Mutating a minibinder against a calponin-homology domain

The target was a calponin-homology (CH) domain-containing protein from Endopterygota, possibly just one domain of it.

Target sequence: MDKEAQEWIETVLEFKFPGGETYEDVLKDGQVLCRLINKLKPGSVAKINESGGQFKMMENLNNFQKALKEYGVADVDVFQTVDLWEKKDISNVTNTIFALGRA

Starting binder sequence: FHELFRKFMFGEQSDADRRAFRASYRRMSREKKLDLVDFLQDPDIKDKEVVEALLVEAGRSGDPAIRRLARRILRAR

Predicted structure:
């Protein structure tokens, strides 16, 4: 499931996840996820923080989650920040990505 | 905490949420406090009342790094 989500993201964004980083660590700062939804619907996330401390990266995740709901992903399918940031439930993060792809 | 942060960002905090968020700040490590105080200058934060309260509190911190950063941000406003 994670590998399939990664491959879809790589196809949509036309880049490869860097070697030496895990799937969840690549997604953790929210940059890839925000770029993904902006590729599907331009303007979905107006600001993507590319540097700074943990709170700027959590802002990326919050903005992505808000954009998902506006895009039409049901609330139940949207992962919580803790699922990714603290690696509590990466399967839920992946399920969110699949829900985005179906919407 | 993550839910409190989200509500803080989008201006959805109740008074109880604001108290909990400030309590969480007080429990943070020095390094995390510095990160949050630096983040408070972000213009996209909706809960401006909590931003002001935290900057004032941090500006009275016994930690000189936290105090100087908060005071610099307050002066730039």
């Amino acid at each position: 499931m994670d590998k399939e989500a990664q491959e879809w993201i790589e196809t949509v964004l036309e880049f490869k996840f860097p070697g030496g980083e895990t799937y969840e660590d690549v997604l953790k700062d929210g940059q890839v996820l925000c770029r993904l939804i902006n590729k599907l619907k331009p303007g979905s996330v107006a600001k993507i923080n590319e540097s700074g401390g943990q709170f700027k990266m959590m802002e990326n995740l919050n903005n992505f989650q808000k954009a998902l709901k506006e895009y039409g992903v049901a609330d139940v399918d949207v992962f919580q920040t803790v699922d990714l940031w603290e690696k509590k439930d990466i399967s839920n993060v992946t399920n969110t990505i699949f829900a985005l792809g179906r919407a | 905490f993550h839910e409190l942060f989200r509500k803080f960002m989008f201006g959805e905090q109740s008074d109880a949420d604001r108290r909990a968020f400030r309590a969480s700040y007080r429990r943070m490590s020095r390094e995390k406090k510095l990160d949050l105080v630096d983040f408070l200058q972000d213009p996209d934060i909706k809960d401006k009342e909590v931003v002001e309260a935290l900057l004032v509190e941090a500006g009275r911190s016994g930690d000189p790094a936290i105090r100087r950063l908060a005071r610099r941000i307050l002066r730039a406003r």

All structures and outcomes here were computed, so any statement about binding describes the predicted quality of an interface, untested by experiment.

The first mutant gave the binder tyrosine in place of Phe1, valine in place of Lys32 and aspartate in place of Phe39. It was far inferior to the starting design by the score. All three original residues had touched the target's Phe55, and the mutant could not be placed reliably. Phe39 had also lain against the target's Lys56 and Glu59, so aspartate may have both stripped cover from Phe55 and repelled Glu59. The starting design remained the running best.

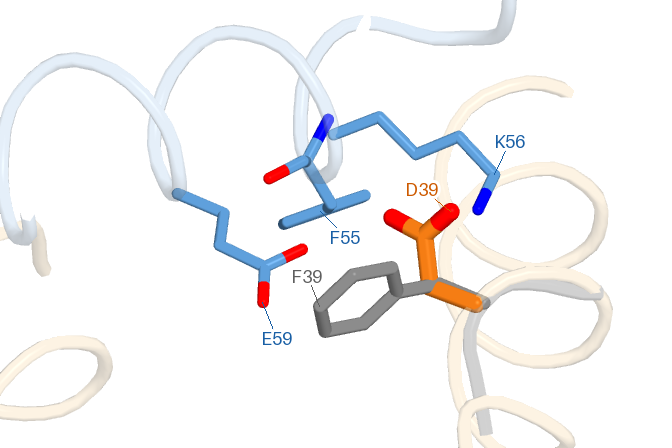
Aspartate in place of Phe39, overlaid on the earlier pose, with the old side chain gray, the new one orange and the target's Phe55, Lys56 and Glu59 blue. These views use one predicted model apiece and draw its polar contacts as dashes; the text follows the consensus of the predictions, so the two can differ.

Next came isoleucine in place of Leu36, in the binder's third helix. The predicted effect was strongly negative. Leucine had rested against the target's Phe55, and its isomer yielded no dependable complex. Isoleucine branches closer to the backbone, which may have spoiled the fit or strained the helix.

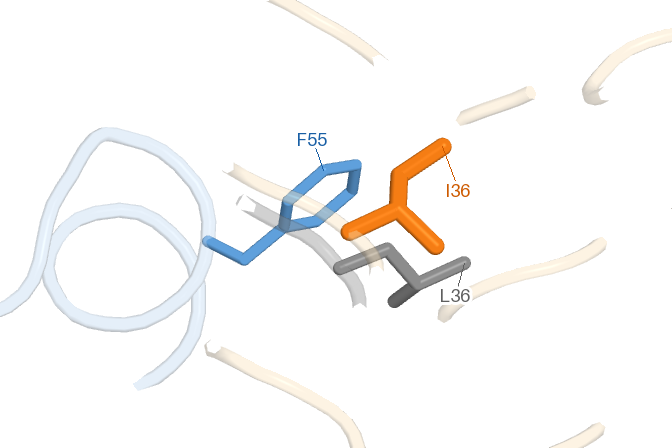
Isoleucine in place of Leu36, with the target's Phe55.

The third mutant combined lysine in place of Arg6, leucine in place of Met9 and asparagine in place of Asp42. This was computed to be favorable. In the binder's first helix, Lys6 kept arginine's contact with the target's Asn62 and added hydrogen bonds to Asn62 and Gln65, while Leu9 reached Asn62 as well as Glu59. The binder's Asp35 also gained contact with the target's Gly53 and a hydrogen bond to the backbone of Gln54.

In a binder loop, Asp42 had formed a salt bridge with the target's Lys47, but sat near the like charge of Glu59. Neutral asparagine hydrogen-bonded to both, plausibly easing that repulsion. The credit could not be divided, and all three mutations entered the running best.

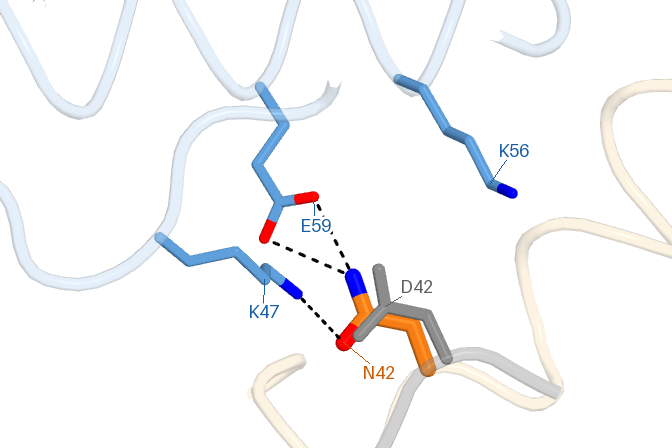
Asparagine in place of Asp42, with the target's Lys47, Lys56 and Glu59.

Isoleucine in place of His2, valine in place of Phe10 and threonine in place of Asp44 were then tried together. The mutant was computed to be highly unfavorable, and its position on the target was uncertain. His2 had nestled against the target's Thr81, Val82 and Trp85 and hydrogen-bonded to Glu86, a bond isoleucine's side chain cannot make. Valine offered less surface than Phe10 to the target's Asn62 and Lys66, and threonine lacked the charge that paired Asp44 with Lys47. Any of these could have mattered.

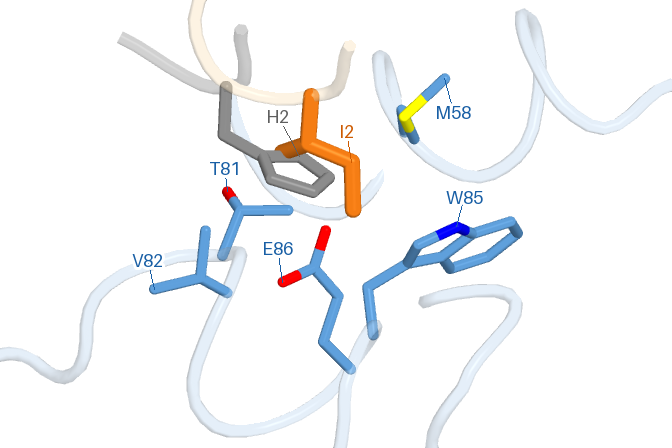
Isoleucine in place of His2, with the target's Met58, Thr81, Val82, Trp85 and Glu86.

The fifth mutant carried threonine in place of Glu3, glutamate in place of Leu9 and valine in place of Lys32. By the score it was much inferior. Glu9 hydrogen-bonded to the target's Asn62 but brought a negative charge beside Glu59, a likely penalty. Val32 kept the target's Phe55 while losing Gln54, and Thr3 gave up a glancing contact with Gln80. The binder's His2 gained contact with Met58, but the bonds from Lys6 to Asn62 and from Asp35 to the Gln54 backbone disappeared.

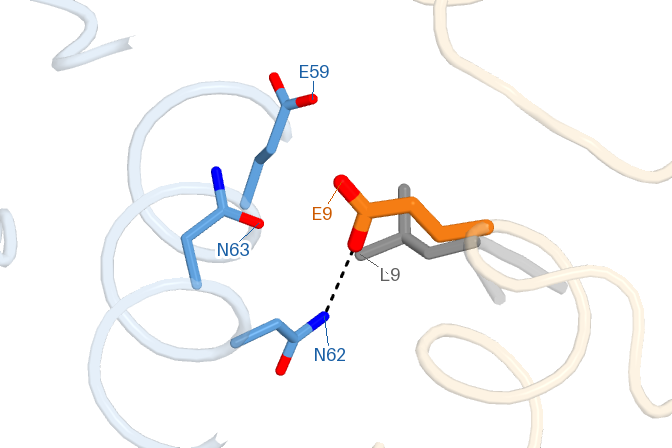
Glutamate in place of Leu9, with the target's Glu59, Asn62 and Asn63.

With glutamine in place of Phe5 and tryptophan in place of Phe39, the predicted effect was sharply negative. The two binder phenylalanines had both met the target's Phe55, and Phe5 had touched Met58 too. No credible arrangement emerged. Glutamine may have been too polar for that oily patch, or tryptophan too bulky for its space.

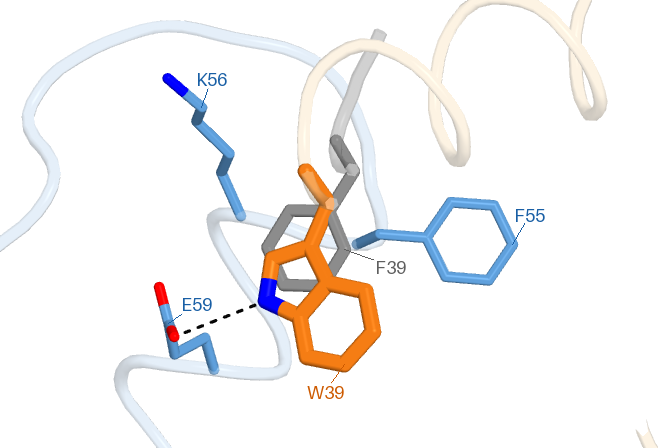
Tryptophan in place of Phe39, with the target's Phe55, Lys56 and Glu59.

Serine in place of Leu9 was tested alone and computed to be very unfavorable. Leucine had spanned the target's Glu59 and Asn62, whereas the serine mutant had no reliable binding mode. Although those neighbors are polar, the position seemed to need a sizeable nonpolar side chain, as both methionine and leucine had supplied.

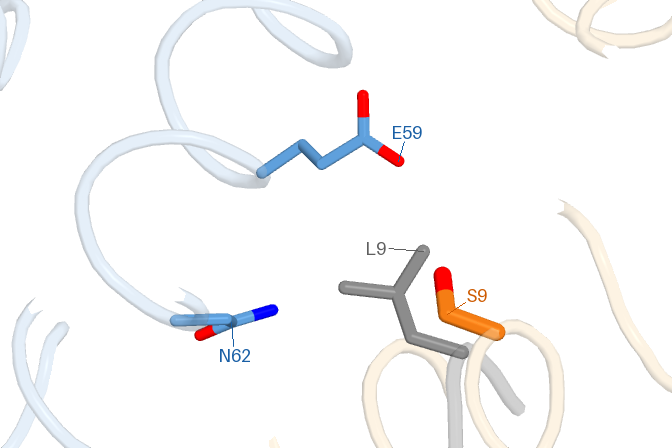
Serine in place of Leu9, with the target's Glu59 and Asn62.

The eighth mutant put tryptophan in place of His2 and tyrosine in place of Phe10. It was inferior by the score. Trp2 preserved histidine's contacts and added packing against the target's Met58 and Glu86. Tyr10 still lay against Asn62 and Lys66, with new hydrogen bonds to Asn63 and to the backbone at Asn62 and Asn63. Between them, however, the binder's Lys6 lost its hold on Asn62 and Gln65. The larger side chains may have gained their contacts at their neighbor's expense.

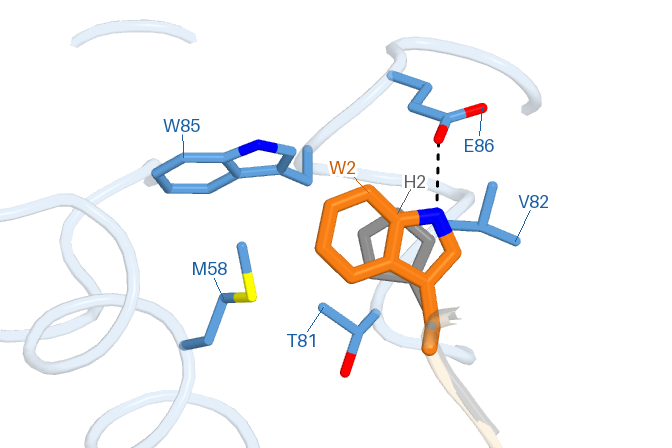
Tryptophan in place of His2, with the target's Met58, Thr81, Val82, Trp85 and Glu86.

Then came methionine in place of Phe5, arginine in place of Lys6 and aspartate in place of Phe10. The predicted effect was negative. Met5 retained the target's Phe55 but lost Met58, the restored arginine only grazed Asn62, and the binder's His2 slipped from Thr81. Asp10 gained a salt bridge to the target's Lys66 and a hydrogen bond to Asn62, but these apparently did not make up for the losses.

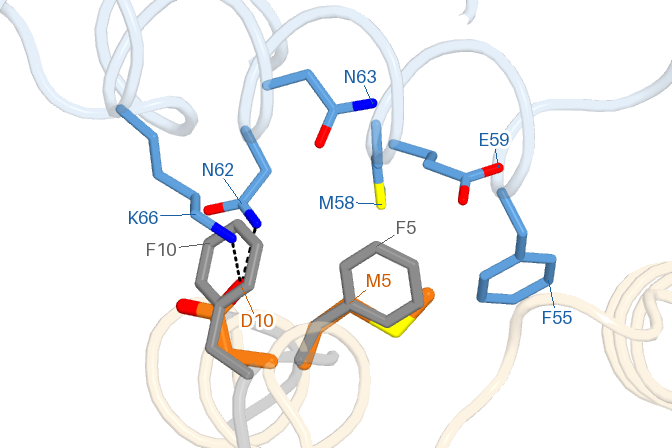
Aspartate in place of Phe10 and methionine in place of Phe5, with the target's Phe55, Met58, Glu59, Asn62, Asn63 and Lys66.

Isoleucine in place of Phe5, tyrosine in place of Phe10 and phenylalanine in place of Asn42 made up the tenth mutant. It was far inferior by the score and could not be positioned with confidence. Phenylalanine could not replace Asn42's hydrogen bonds to the target's Lys47 and Glu59, and isoleucine removed a ring from beside Phe55 and Met58. Tyr10 had appeared earlier in a well-defined complex, making the other two mutations likelier suspects.

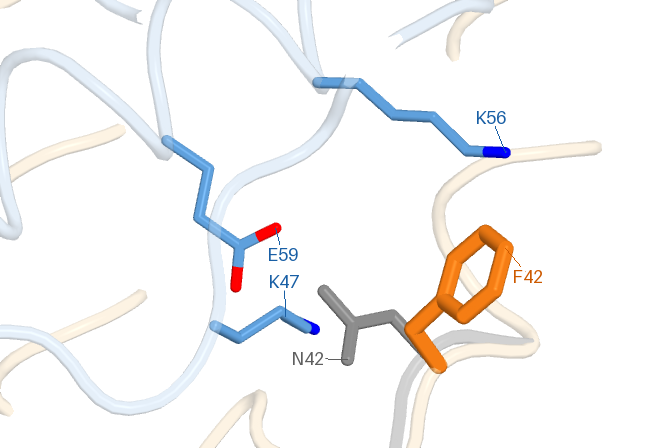
Phenylalanine in place of Asn42, overlaid on the earlier pose, with the target's Lys47, Lys56 and Glu59.

Tryptophan in place of Phe5, on its own, was computed to be unfavorable. The larger ring still covered the target's Phe55 and Met58 and added a hydrogen bond to Asn62. Yet the binder's Lys6 lost its own bond to Asn62, and His2 lost contact with Thr81. The extra bulk may have nudged the first helix out of its preferred seat.

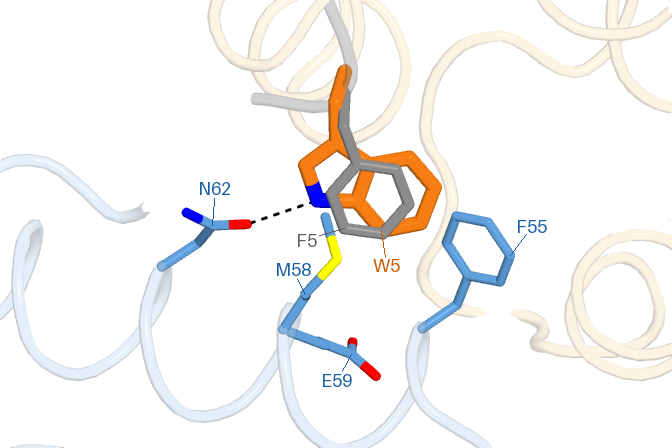
Tryptophan in place of Phe5, with the target's Phe55, Met58, Glu59 and Asn62.

The twelfth mutant paired valine in place of His2 with histidine in place of Phe39. The predicted effect was heavily negative, leaving no trustworthy complex. Valine could not reproduce His2's hydrogen bond to the target's Glu86, and histidine offered Phe55 a smaller, more polar ring than Phe39 had. Either change might have been responsible.

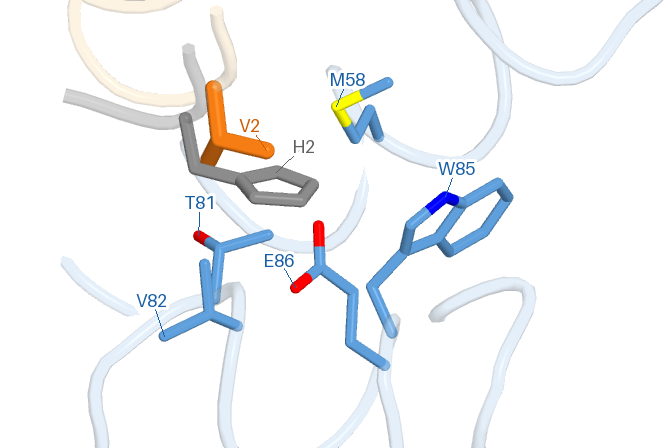
Valine in place of His2, with the target's Met58, Thr81, Val82, Trp85 and Glu86.

Leucine in place of Phe5 with glutamate in place of Asp35 was computed to be strongly unfavorable. Asp35 had fitted against the target's Gly53 and Phe55 while bonding to the Gln54 backbone, a geometry that an extra carbon could upset. Leucine lacked the flat face that Phe5 had offered Phe55 and Met58. With no convincing placement to inspect, both explanations remained tentative.

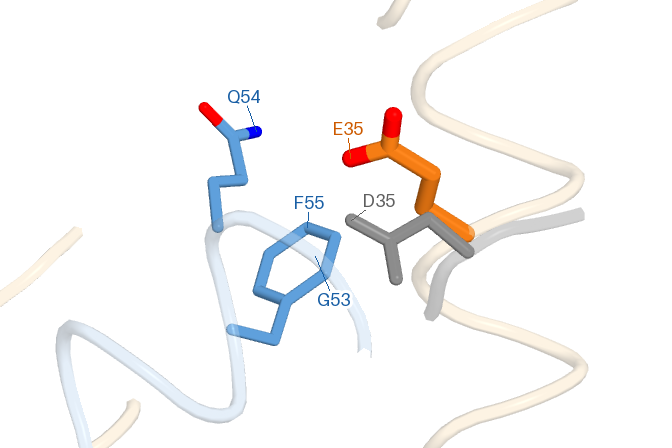
Glutamate in place of Asp35, with the target's Gly53, Gln54 and Phe55.

The fourteenth mutant had only methionine in place of Phe1, at the binder's amino terminus. It was far superior by the score. Phenylalanine had pressed against the target's Phe55, whereas methionine merely brushed it, so added contact did not explain the gain. Perhaps a flexible chain relieved crowding around that ring. Met1 joined the running best.

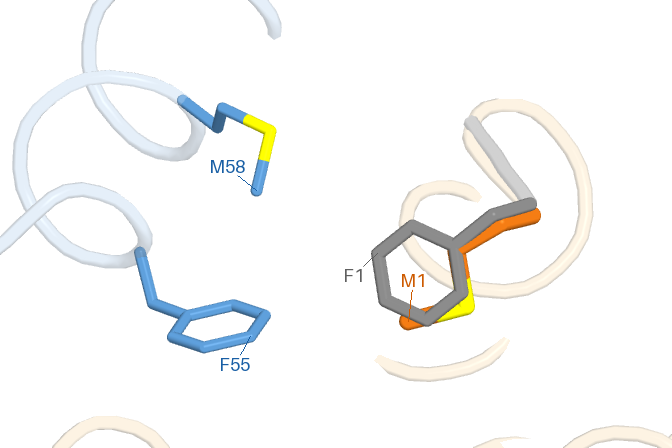
Methionine in place of Phe1, with the target's Phe55 and Met58.

For arginine in place of Lys7 and aspartate in place of Glu52, the predicted effect was strongly negative. These binder positions, in the first and fourth helices, had no lasting contact with the target before or after, and both kept their charge. The binder's Lys6 lost its hydrogen bond to the target's Asn62, but the contacts otherwise left this large drop unexplained.

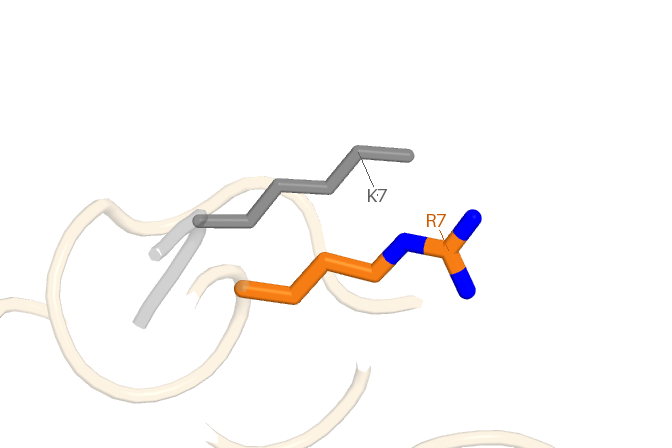
Arginine in place of Lys7, with no target residue near enough to be drawn.

Another mutant carried glutamate in place of His2, glutamate in place of Ala23 and alanine in place of Gly59, all in binder helices. It was much inferior by the score. Glu2 touched the target's Gln80 and hydrogen-bonded to Thr81 and the backbone there and at Val82, but abandoned Trp85 and Glu86, whose charge may have repelled it. The binder's Lys6 also let go of Asn62. The other two positions stayed clear of the target, though effects on the fold could not be excluded.

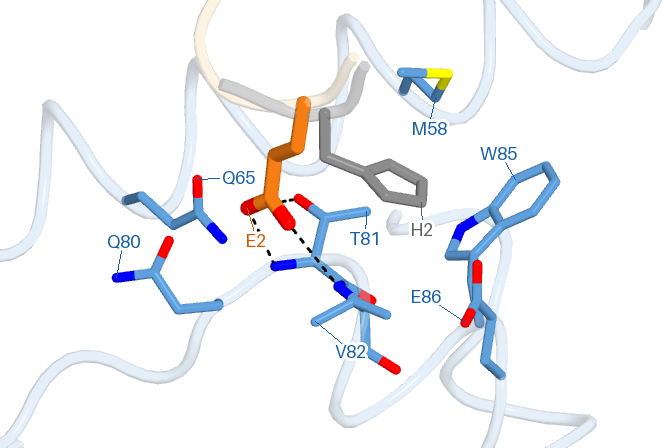
Glutamate in place of His2, with nearby target residues including Gln80, Thr81, Val82, Trp85 and Glu86.

Methionine in place of Gln13 together with methionine in place of Leu36 was computed to be favorable. Binder position 13, in a loop, made no sustained target contact in either form, and Met36 rested against the target's Phe55 as leucine had. An unbranched chain may have fitted more easily where isoleucine had fared badly, but the contacts showed no clear cause and neither mutation was tested alone. Both were carried forward.

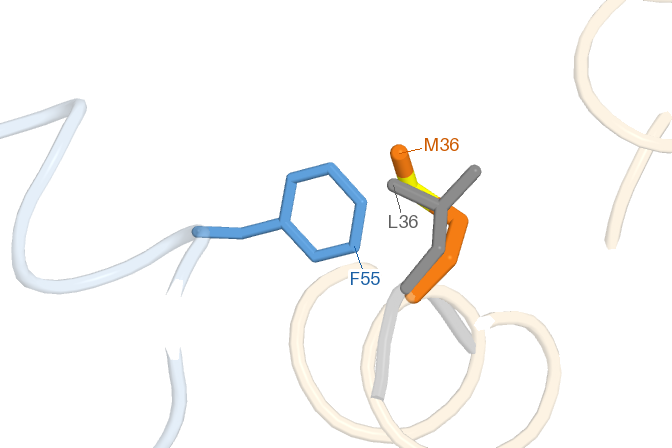
Methionine in place of Leu36, with the target's Phe55.

That mutant was the best overall, far superior to the start by the score and with a confidently predicted interface. Its new residues were Met1, Lys6, Leu9, Met13, Met36 and Asn42.

Final binder sequence: MHELFKKFLFGEMSDADRRAFRASYRRMSREKKLDMVDFLQNPDIKDKEVVEALLVEAGRSGDPAIRRLARRILRAR

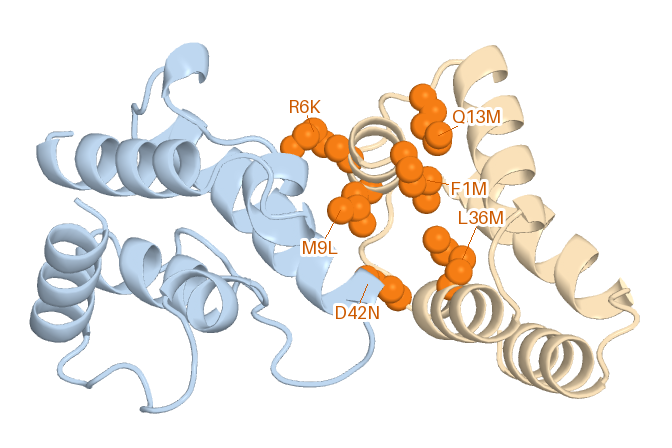
The whole final complex, with the target pale blue, the binder pale orange and the side chains that differ from the start as orange spheres.

What the predictions favored, above all, was a well-fitted enclosure for the target's Phe55, built from the binder's Phe5, Met28, Lys32, Asp35, Met36 and Phe39. They preferred phenylalanine at position 5 to tryptophan, methionine at position 1 to phenylalanine, and leucine or methionine at position 36 to isoleucine. Every mutant that replaced Phe39, Lys32 or Asp35 fared much worse, though always with other mutations present.

Along the binder's first helix, the favored design had histidine at position 2 to pack by the target's Trp85 and bond to Glu86, lysine at 6 to bond to Asn62 and Gln65, leucine at 9 over Glu59 and Asn62, and phenylalanine at 10 against Asn62 and Lys66. In the loop, neutral Asn42 bridged the target's Lys47 and Glu59, while Asp44 kept its salt bridge to Lys47.

The predictions argued against adding negative charge beside the target's Glu59 or Glu86, shrinking the binder's position 9 to serine, and seeking new contacts with bulkier rings that cost Lys6 its hydrogen bond to Asn62.